The chemical problem at this site was a mixed surface: greasy and aromatic side chains lay among charged groups and polar backbone, so a binder had to bury the former without leaving the latter short of partners. The target was the DNA mismatch repair protein MutT from the Patescibacteria group, and the binder was a 94-residue miniprotein. All structures and binding effects here were computed, not observed.

Target: MTDQHIGVCVIVLDESKHKVLLGKRKNAYLAGAFGLPGGRVNLTEPLVECAVRELREETGLTAKLLRYVGVVRELQNCYNFIHFVYVCNKYSGTMETKEPEKCEGWEWYPLNSLPSDILPGHKSSLELLLNKDLLIQDLV

Starting binder: SLDDNTKTVTVQTIAGSRVLVSKIKVEIDEDKNVTLDKVTYSVDGGKEKTKEVKAKMPLAELQKLGNSDDNDVAMSILAFIVMQQVKDEILKNN

Modelled complex:
Amino acid sequence: MTDQHIGVCVIVLDESKHKVLLGKRKNAYLAGAFGLPGGRVNLTEPLVECAVRELREETGLTAKLLRYVGVVRELQNCYNFIHFVYVCNKYSGTMETKEPEKCEGWEWYPLNSLPSDILPGHKSSLELLLNKDLLIQDLV
Amino acid sequence: SLDDNTKTVTVQTIAGSRVLVSKIKVEIDEDKNVTLDKVTYSVDGGKEKTKEVKAKMPLAELQKLGNSDDNDVAMSILAFIVMQQVKDEILKNN
């Protein structure tokens, strides 16, 4: 029942650093809620490379600068999920919804006016960015 | 990262958790070990207590586990492992 899953999520900031990239989930656990780009780490894959890969696979963006901000643990649909959280504020490419069966689209949301319906683990990930004294959030 | 050799970590757990860990201090010593001596916690909203843990793991081992050379990743992995063990131990005793 309590399978351990390891992944990354990426807080992509726009050039002003006042907005974050979120997408509305589709055909998945908590469909209709907003989430960050991210996914599971492959067996031998470094965390930073996973962050770059998942961002590109989901949005078409190539991360140019990633910074580690902390770790979040949550119980997600019967799974123990550990998210290593990165912030990206330098990237290239044109944003696309590359997995339209899983996401309704990526849009920029002001950090001071976030949608209320964000996946709990990703909401906690955003809190890591906003509170420099916070490195770990354990929601289990 | 701020201080490569020492980080005081504020930990936040969800409301309603029986065990709330509030502060952990993680250090990298001169021998390149990541260390954590004690955990501050409370149970069921009660008085804060301190548990001595004296955890120590080579930085290289934590780098392998996280597949990362970022010291903050290594520190967060040790802190997470210790926090889980402390929570389990406290819950068994209560």
């Amino acid at each position: 029942m309590t399978d351990q899953h390891i992944g990354v999520c990426v807080i992509v900031l726009d050039e002003s650093k006042h907005k974050v990239l979120l997408g509305k989930r589709k055909n998945a656990y908590l469909a209709g809620a907003f989430g960050l780009p991210g996914g599971r780490v492959n067996l031998t894959e470094p965390l930073v490379e996973c962050a770059v890969r998942e961002l590109r696979e989901e949005t078409g963006l190539t991360a140019k600068l990633l910074r580690y901000v902390g770790v979040v643990r949550e119980l997600q649909n019967c799974y123990n999920f550990i998210h290593f959280v990165y912030v990206c504020n330098k990237y290239s490419g044109t944003m696309e919804t590359k997995e339209p069966e899983k996401c309704e689209g990526w849009e920029w949301y002001p950090l001071n006016s976030l949608p209320s319906d964000i996946l709990p683990g990703h909401k906690s990930s955003l809190e890591l960015l906003l509170n420099k004294d916070l490195l770990i959030q354990d929601l289990v | 990262s701020l201080d490569d050799n020492t980080k005081t970590v504020t930990v936040q757990t969800i409301a309603g958790s029986r065990v709330l860990v509030s502060k952990i201090k993680v250090e990298i010593d001169e021998d390149k070990n990541v260390t954590l001596d004690k955990v501050t916690y409370s149970v069921d909203g009660g008085k804060e207590k301190t548990k001595e843990v004296k955890a120590k793991m080579p930085l290289a081992e934590l780098q392998k586990l996280g597949n990362s050379d970022d010291n903050d990743v290594a520190m967060s992995i040790l802190a997470f492992i210790v926090m889980q063990q402390v929570k389990d131990e406290i819950l068994k005793n209560n």

The binder met the target mainly through its first strand, its second helix and the loop before that helix. Each mutant was built on the working design, meaning the best so far, and compared with it.

K87→I removed a second-helix lysine that formed a salt bridge with target D138. The predicted consequence for complex formation was a loss. No reliable pose emerged, possibly because isoleucine offered the carboxylate no partner.

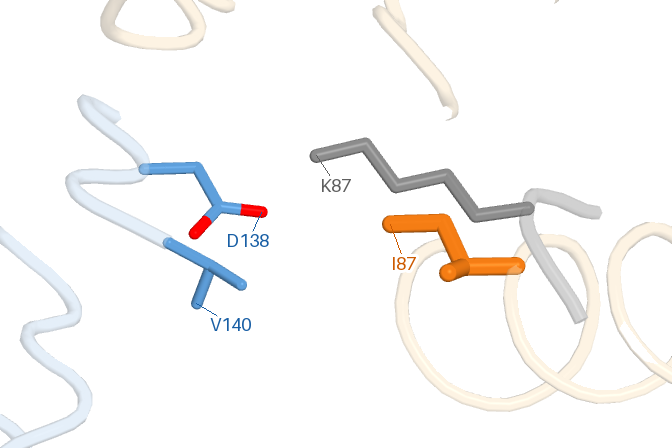
K87→I near target D138 and V140, with the old side chain gray, the new one orange and target residues blue. The close-ups each come from a single predicted structure, whose polar contacts are dashed; the description keeps to bonds found in a majority of the models.

V73→T changed a valine on the same helix that rested against target Y68. This mutant was expected to grip far more loosely and could not be placed with confidence. Threonine is nearly valine's shape, so the likely cost was a hydroxyl in a nonpolar contact.

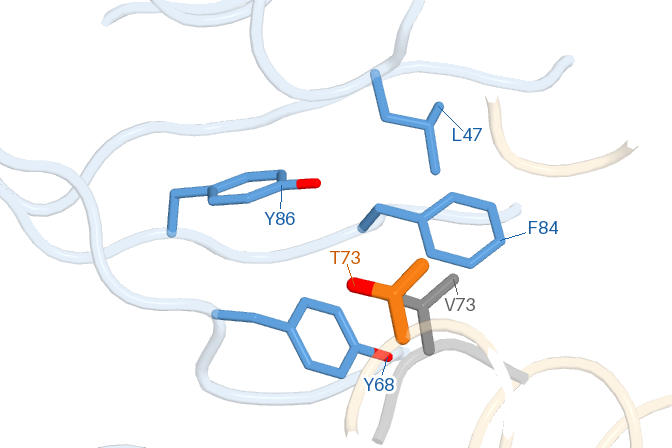
V73→T among target L47, Y68, F84 and Y86.

V73→P replaced the same neighbor of target Y68 with proline. Predicted affinity fell sharply, again without a dependable pose. Proline lacks a backbone NH and may have disturbed the helix as well as the packing.

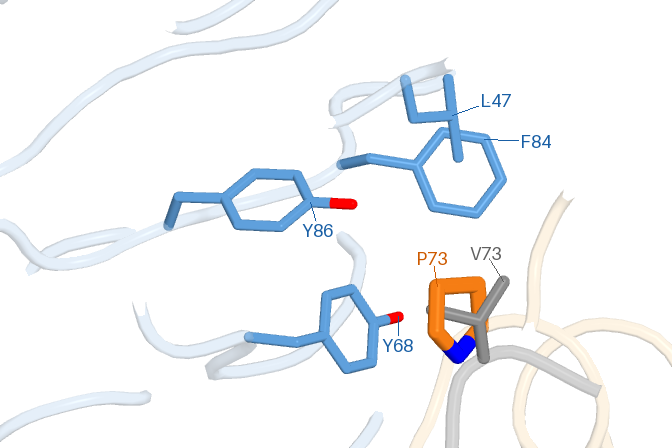
V73→P among target L47, Y68, F84 and Y86.

D72→A trimmed the adjacent aspartate, which also leaned on target Y68. I'd sum up the prediction as much worse. The placement was uncertain, but a methyl may have been too small to maintain the contact.

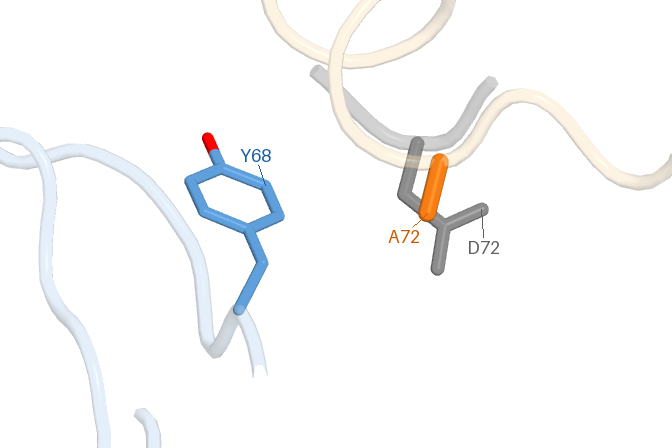
D72→A beside target Y68.

N67→D altered a loop asparagine that hydrogen-bonded to the backbone of target T44 and E45 and touched P46. The modelled interface became weaker, with no trustworthy pose. Aspartate cannot donate those hydrogen bonds, and its charge may have been unwelcome near target E45.

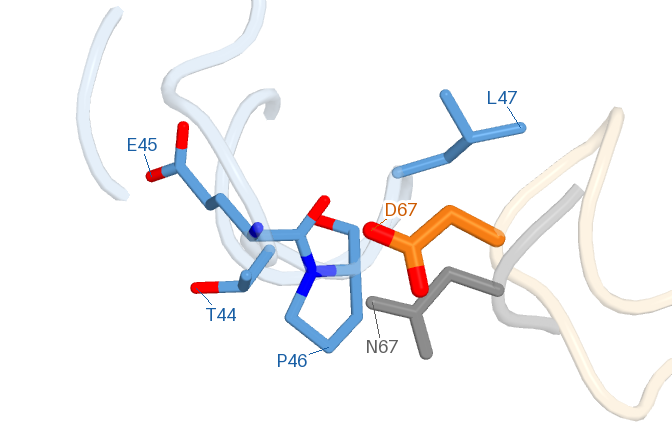
N67→D beside target T44, E45, P46 and L47.

Q12→R/V73→A changed a strand residue paired backbone to backbone with target D138, plus the valine against target Y68. Computationally, it bound far less favorably and found no convincing pose. The earlier position 73 mutants made alanine a suspect, though the two effects were not separated.

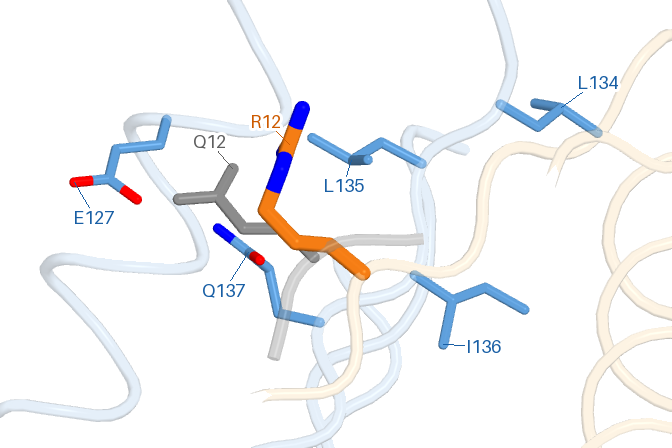
Q12→R near target E127, L134, I136 and Q137.

I77→V shortened a helix side chain lying against target F84. The predicted result was a loss, and the pose was unreliable. Valine perhaps no longer reached the ring.

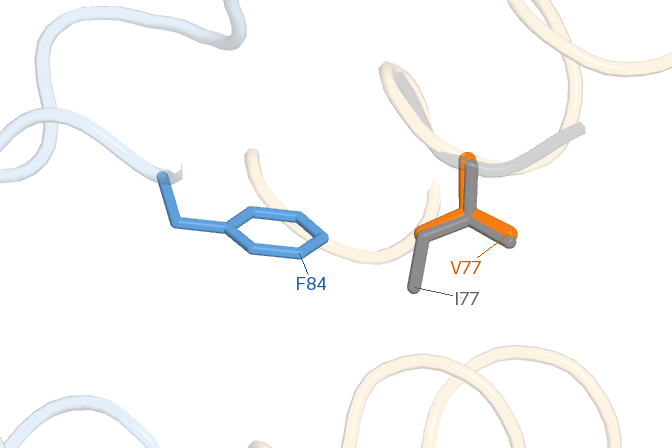
I77→V beside target F84.

D70→E/M83→Q changed a loop residue grazing target Y68 and a helix methionine resting on target D138. The expected grip was far looser. With no dependable pose, neither mutation could be singled out.

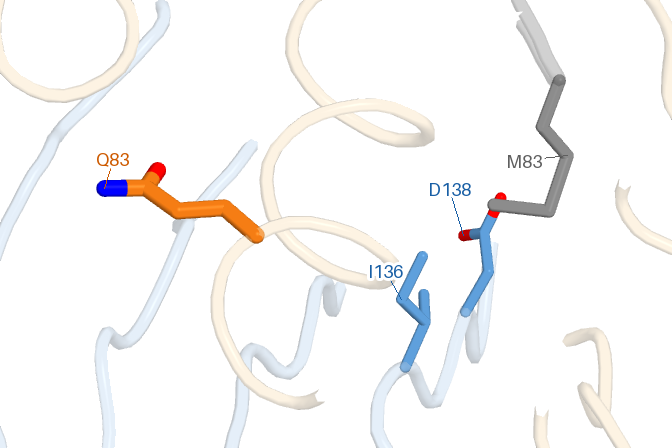
M83→Q near target I136 and D138, with the mutant laid onto the earlier design's pose.

D70→I/K87→I changed that same marginal neighbor of target Y68 and again removed the salt bridge to target D138. Predicted affinity dropped steeply, leaving no credible pose. K87→I alone had done less damage, so losing the loop aspartate probably added to it, for reasons the contacts did not reveal.

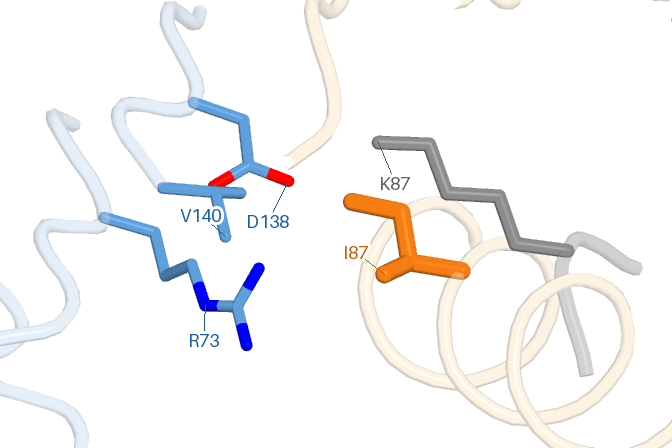
K87→I near target R73, D138 and V140.

T10→H replaced a strand threonine that paired with the backbone of target D133 and touched L134. In a word, the prediction was better. Histidine packed against and hydrogen-bonded to target D133, while its backbone paired with target L134 and I136. Fuller strand pairing plausibly explained the gain, and this became the working design.

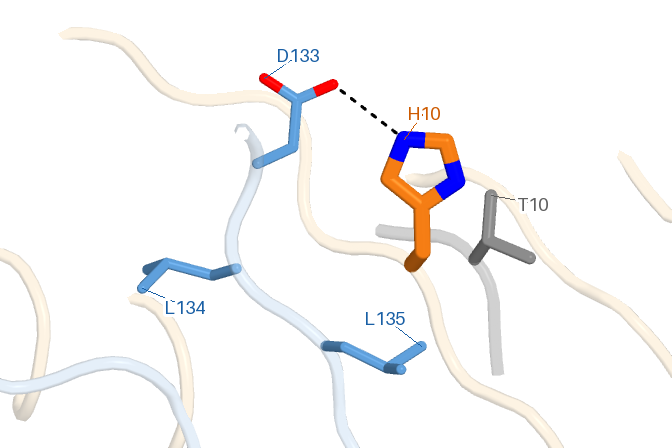
T10→H beside target D133, L134 and L135.

Next came Q12→R/D72→L. By now the glutamine paired with the backbone of target I136 and D138 and hydrogen-bonded to Q137, while the aspartate touched target Y68 and L134. The modelled interface became much stronger. Arginine kept those bonds, packed along target L134 and added a salt bridge to target E127. Leucine lay against target Y68 and L135, although binder Q84 lost its hydrogen bond to target R73. Charge pairing and a larger nonpolar side chain could both have helped, but neither was tested alone. Both were carried forward.

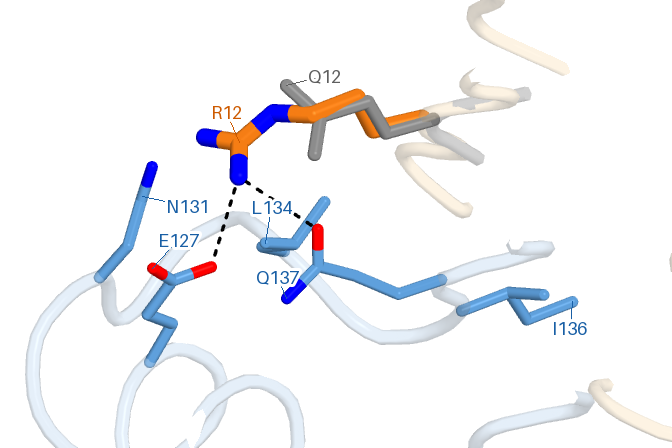
Q12→R among target E127, N131, L134, I136 and Q137.

H10→T/G66→Y restored the threonine and enlarged a first-helix glycine. The histidine had touched target D133 and L134 and paired with L135 and I136, while the glycine only brushed target L47. Computationally, this mutant bound more favorably. T10 paired with the backbone of target D133, L135 and I136, and Y66 reached target I6 and F84. Elsewhere, binder S68 met target L47 and binder Q84 regained target R73, while binder K87 left target V140. Better pairing or extra buried surface might have been responsible, and both mutations entered the working design.

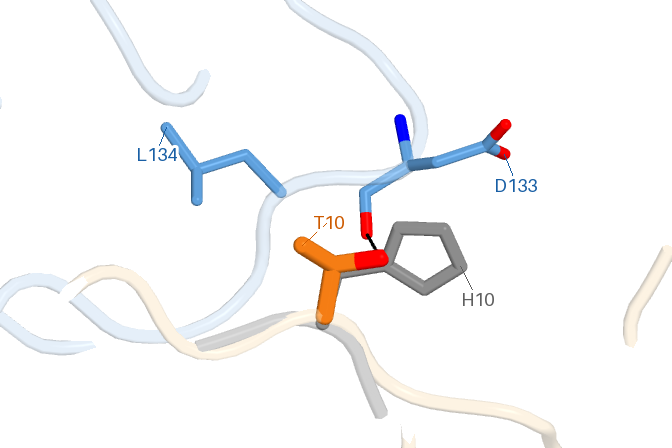
H10→T beside target D133 and L134.

N67→Q/S68→R lengthened two loop residues. The asparagine had bonded to the backbone of target T44 and L47 and touched E45 and P46, while the serine rested on target L47. The predicted effect on complex formation was a loss. Glutamine retained only target P46, and arginine found no steady partner. Binder Y66 picked up target L47, but the loop seemed to have lost its close fit.

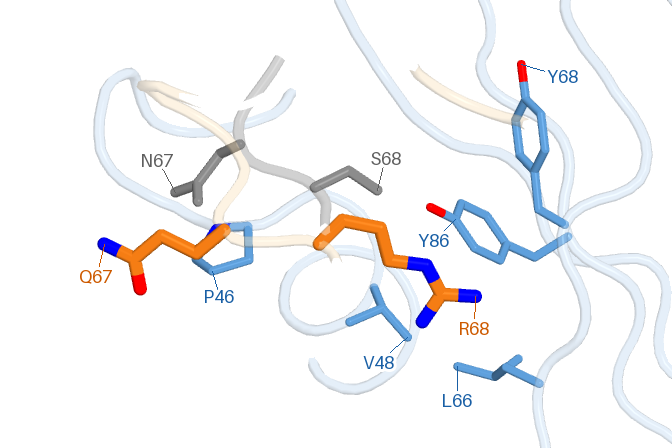
N67→Q/S68→R near target P46, V48, L66, Y68 and Y86, with the old binder laid onto the new pose.

V9→I enlarged a strand residue touching target L135. The expected grip was about as tight as before, so the valine stayed. Isoleucine also reached target I136, but binder S76 lost contact with target L135, perhaps an even trade.

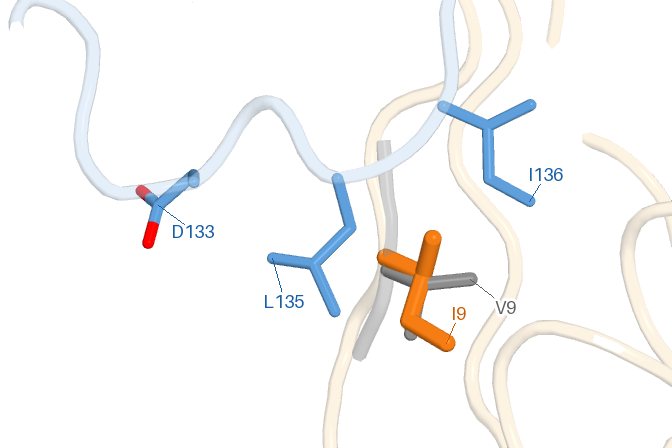
V9→I near target D133, L135 and I136.

I14→T/Y66→G changed an isoleucine that touched target L139 and paired with D138 and V140, and removed the ring lying on target I6 and F84. Predicted affinity held steady, and neither mutation was kept. Threonine preserved the backbone pairing but lost target L139, and glycine merely grazed target L47. Binder I77 met target F84, possibly compensating, while binder R12 and N67 shed some contacts. Apparently neither large side chain was essential.

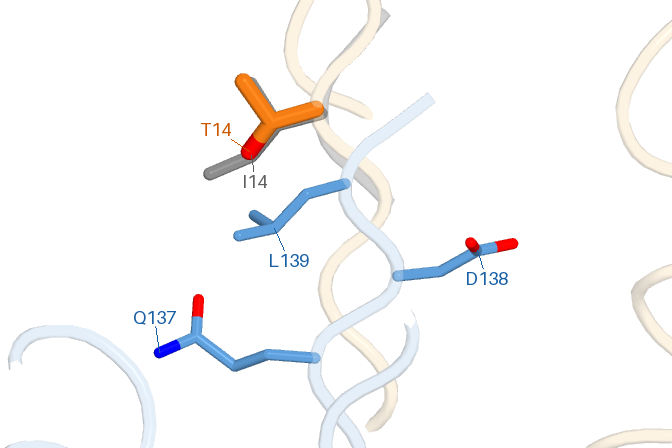
I14→T beside target Q137, D138 and L139.

N67→Q then appeared alone, replacing the asparagine that lay along target T44 to L47. I'd call the prediction neutral, and it was not retained. Glutamine touched target T44 and E45 and kept the backbone bond to L47, though the hydrogen bond to T44 went, as did binder T10's pairing with target D133. That tolerance pointed to S68→R, alone or in combination, as the trouble in the earlier double mutant.

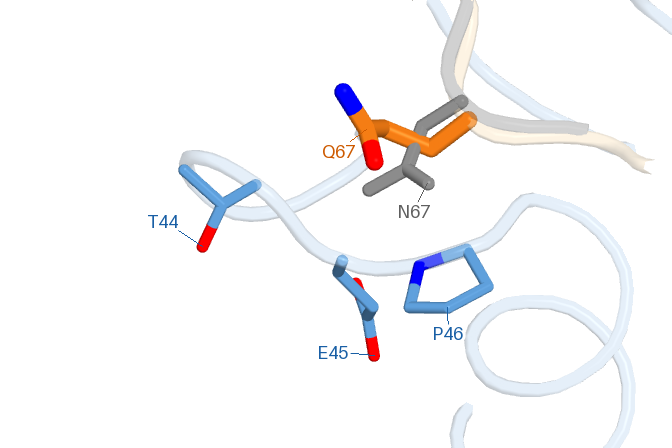
N67→Q beside target T44, E45 and P46.

K87→R swapped the lysine that bridged to target D138 close to the like-charged target R73. The modelled interface became neither stronger nor weaker, so lysine remained. Arginine had the same charged neighbors and also touched target V140, suggesting that charge mattered more than shape here.

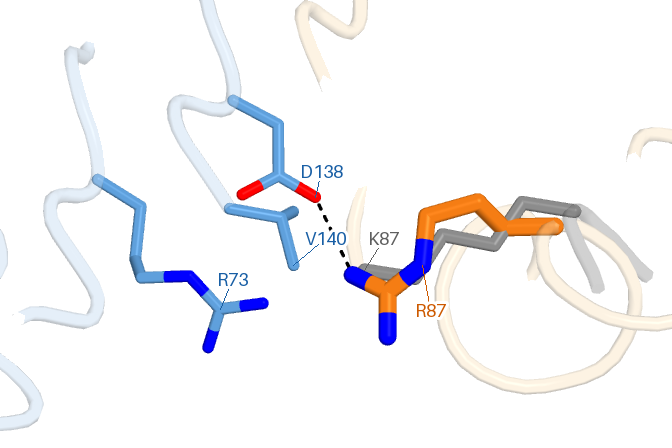
K87→R near target R73, D138 and V140.

F80→Y added a hydroxyl to the helix ring packed against target R73 and I136. Computationally, it bound comparably and was not adopted. Tyrosine kept both contacts and added target I82, and binder V73 met target F84. Binder Q84 lost its hydrogen bond to target R73, which may have offset these additions.

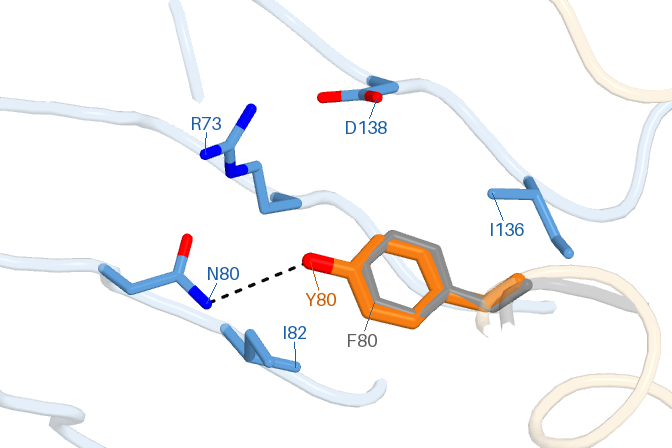
F80→Y among target R73, N80, I82, I136 and D138.

T10→G/D70→A stripped the threonine that paired with target D133, L135 and I136 and touched L134, along with the aspartate grazing target Y68. The predicted consequence was a large loss, with no reliable pose. Glycine could have loosened the strand, but every mutant altering D70 had fared badly, so the cause remained open.

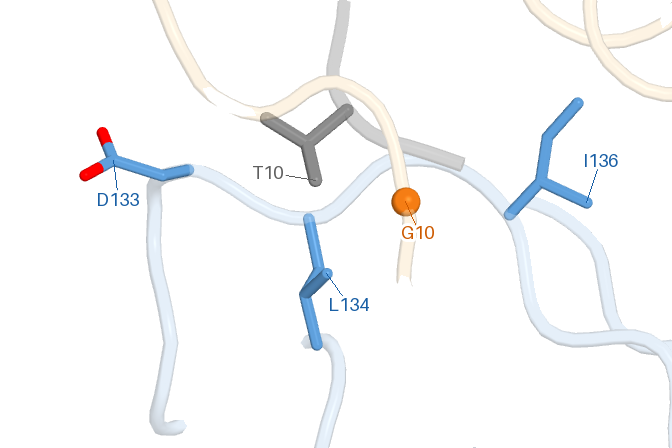
T10→G near target D133, L134 and I136.

The best design overall was the one produced by H10→T/G66→Y, which differed from the start by Q12→R/G66→Y/D72→L. It was predicted to bind far better than the starting binder, with a confidently modelled interface.

Final binder: SLDDNTKTVTVRTIAGSRVLVSKIKVEIDEDKNVTLDKVTYSVDGGKEKTKEVKAKMPLAELQKLYNSDDNLVAMSILAFIVMQQVKDEILKNN

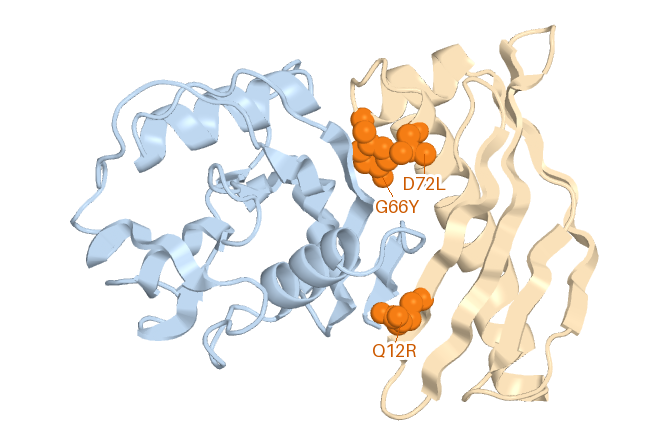
The final complex, with the target pale blue, the binder pale orange and side chains that differ from the start as orange spheres.

The predictions favored a binder strand, positions 10 to 14, pairing backbone to backbone with target D133 to V140. Threonine or histidine served at 10, and arginine at 12 reached target E127. On the second helix, they favored nonpolar L72 and V73 against target Y68, isoleucine over valine at 77, an aromatic ring at 80 against target R73 and I136, and a positive charge at 87 for target D138. The loop suited a neutral amide at 67 and serine at 68, while positions 9, 14 and 66 allowed some latitude.

The changes to avoid, by the same predictions, were threonine or proline at 73, alanine at 72, aspartate at 67 and isoleucine at 87. Alanine at 73, arginine at 68, glycine at 10, glutamine at 83 and any replacement of D70 also looked risky, though each was seen only alongside another mutation.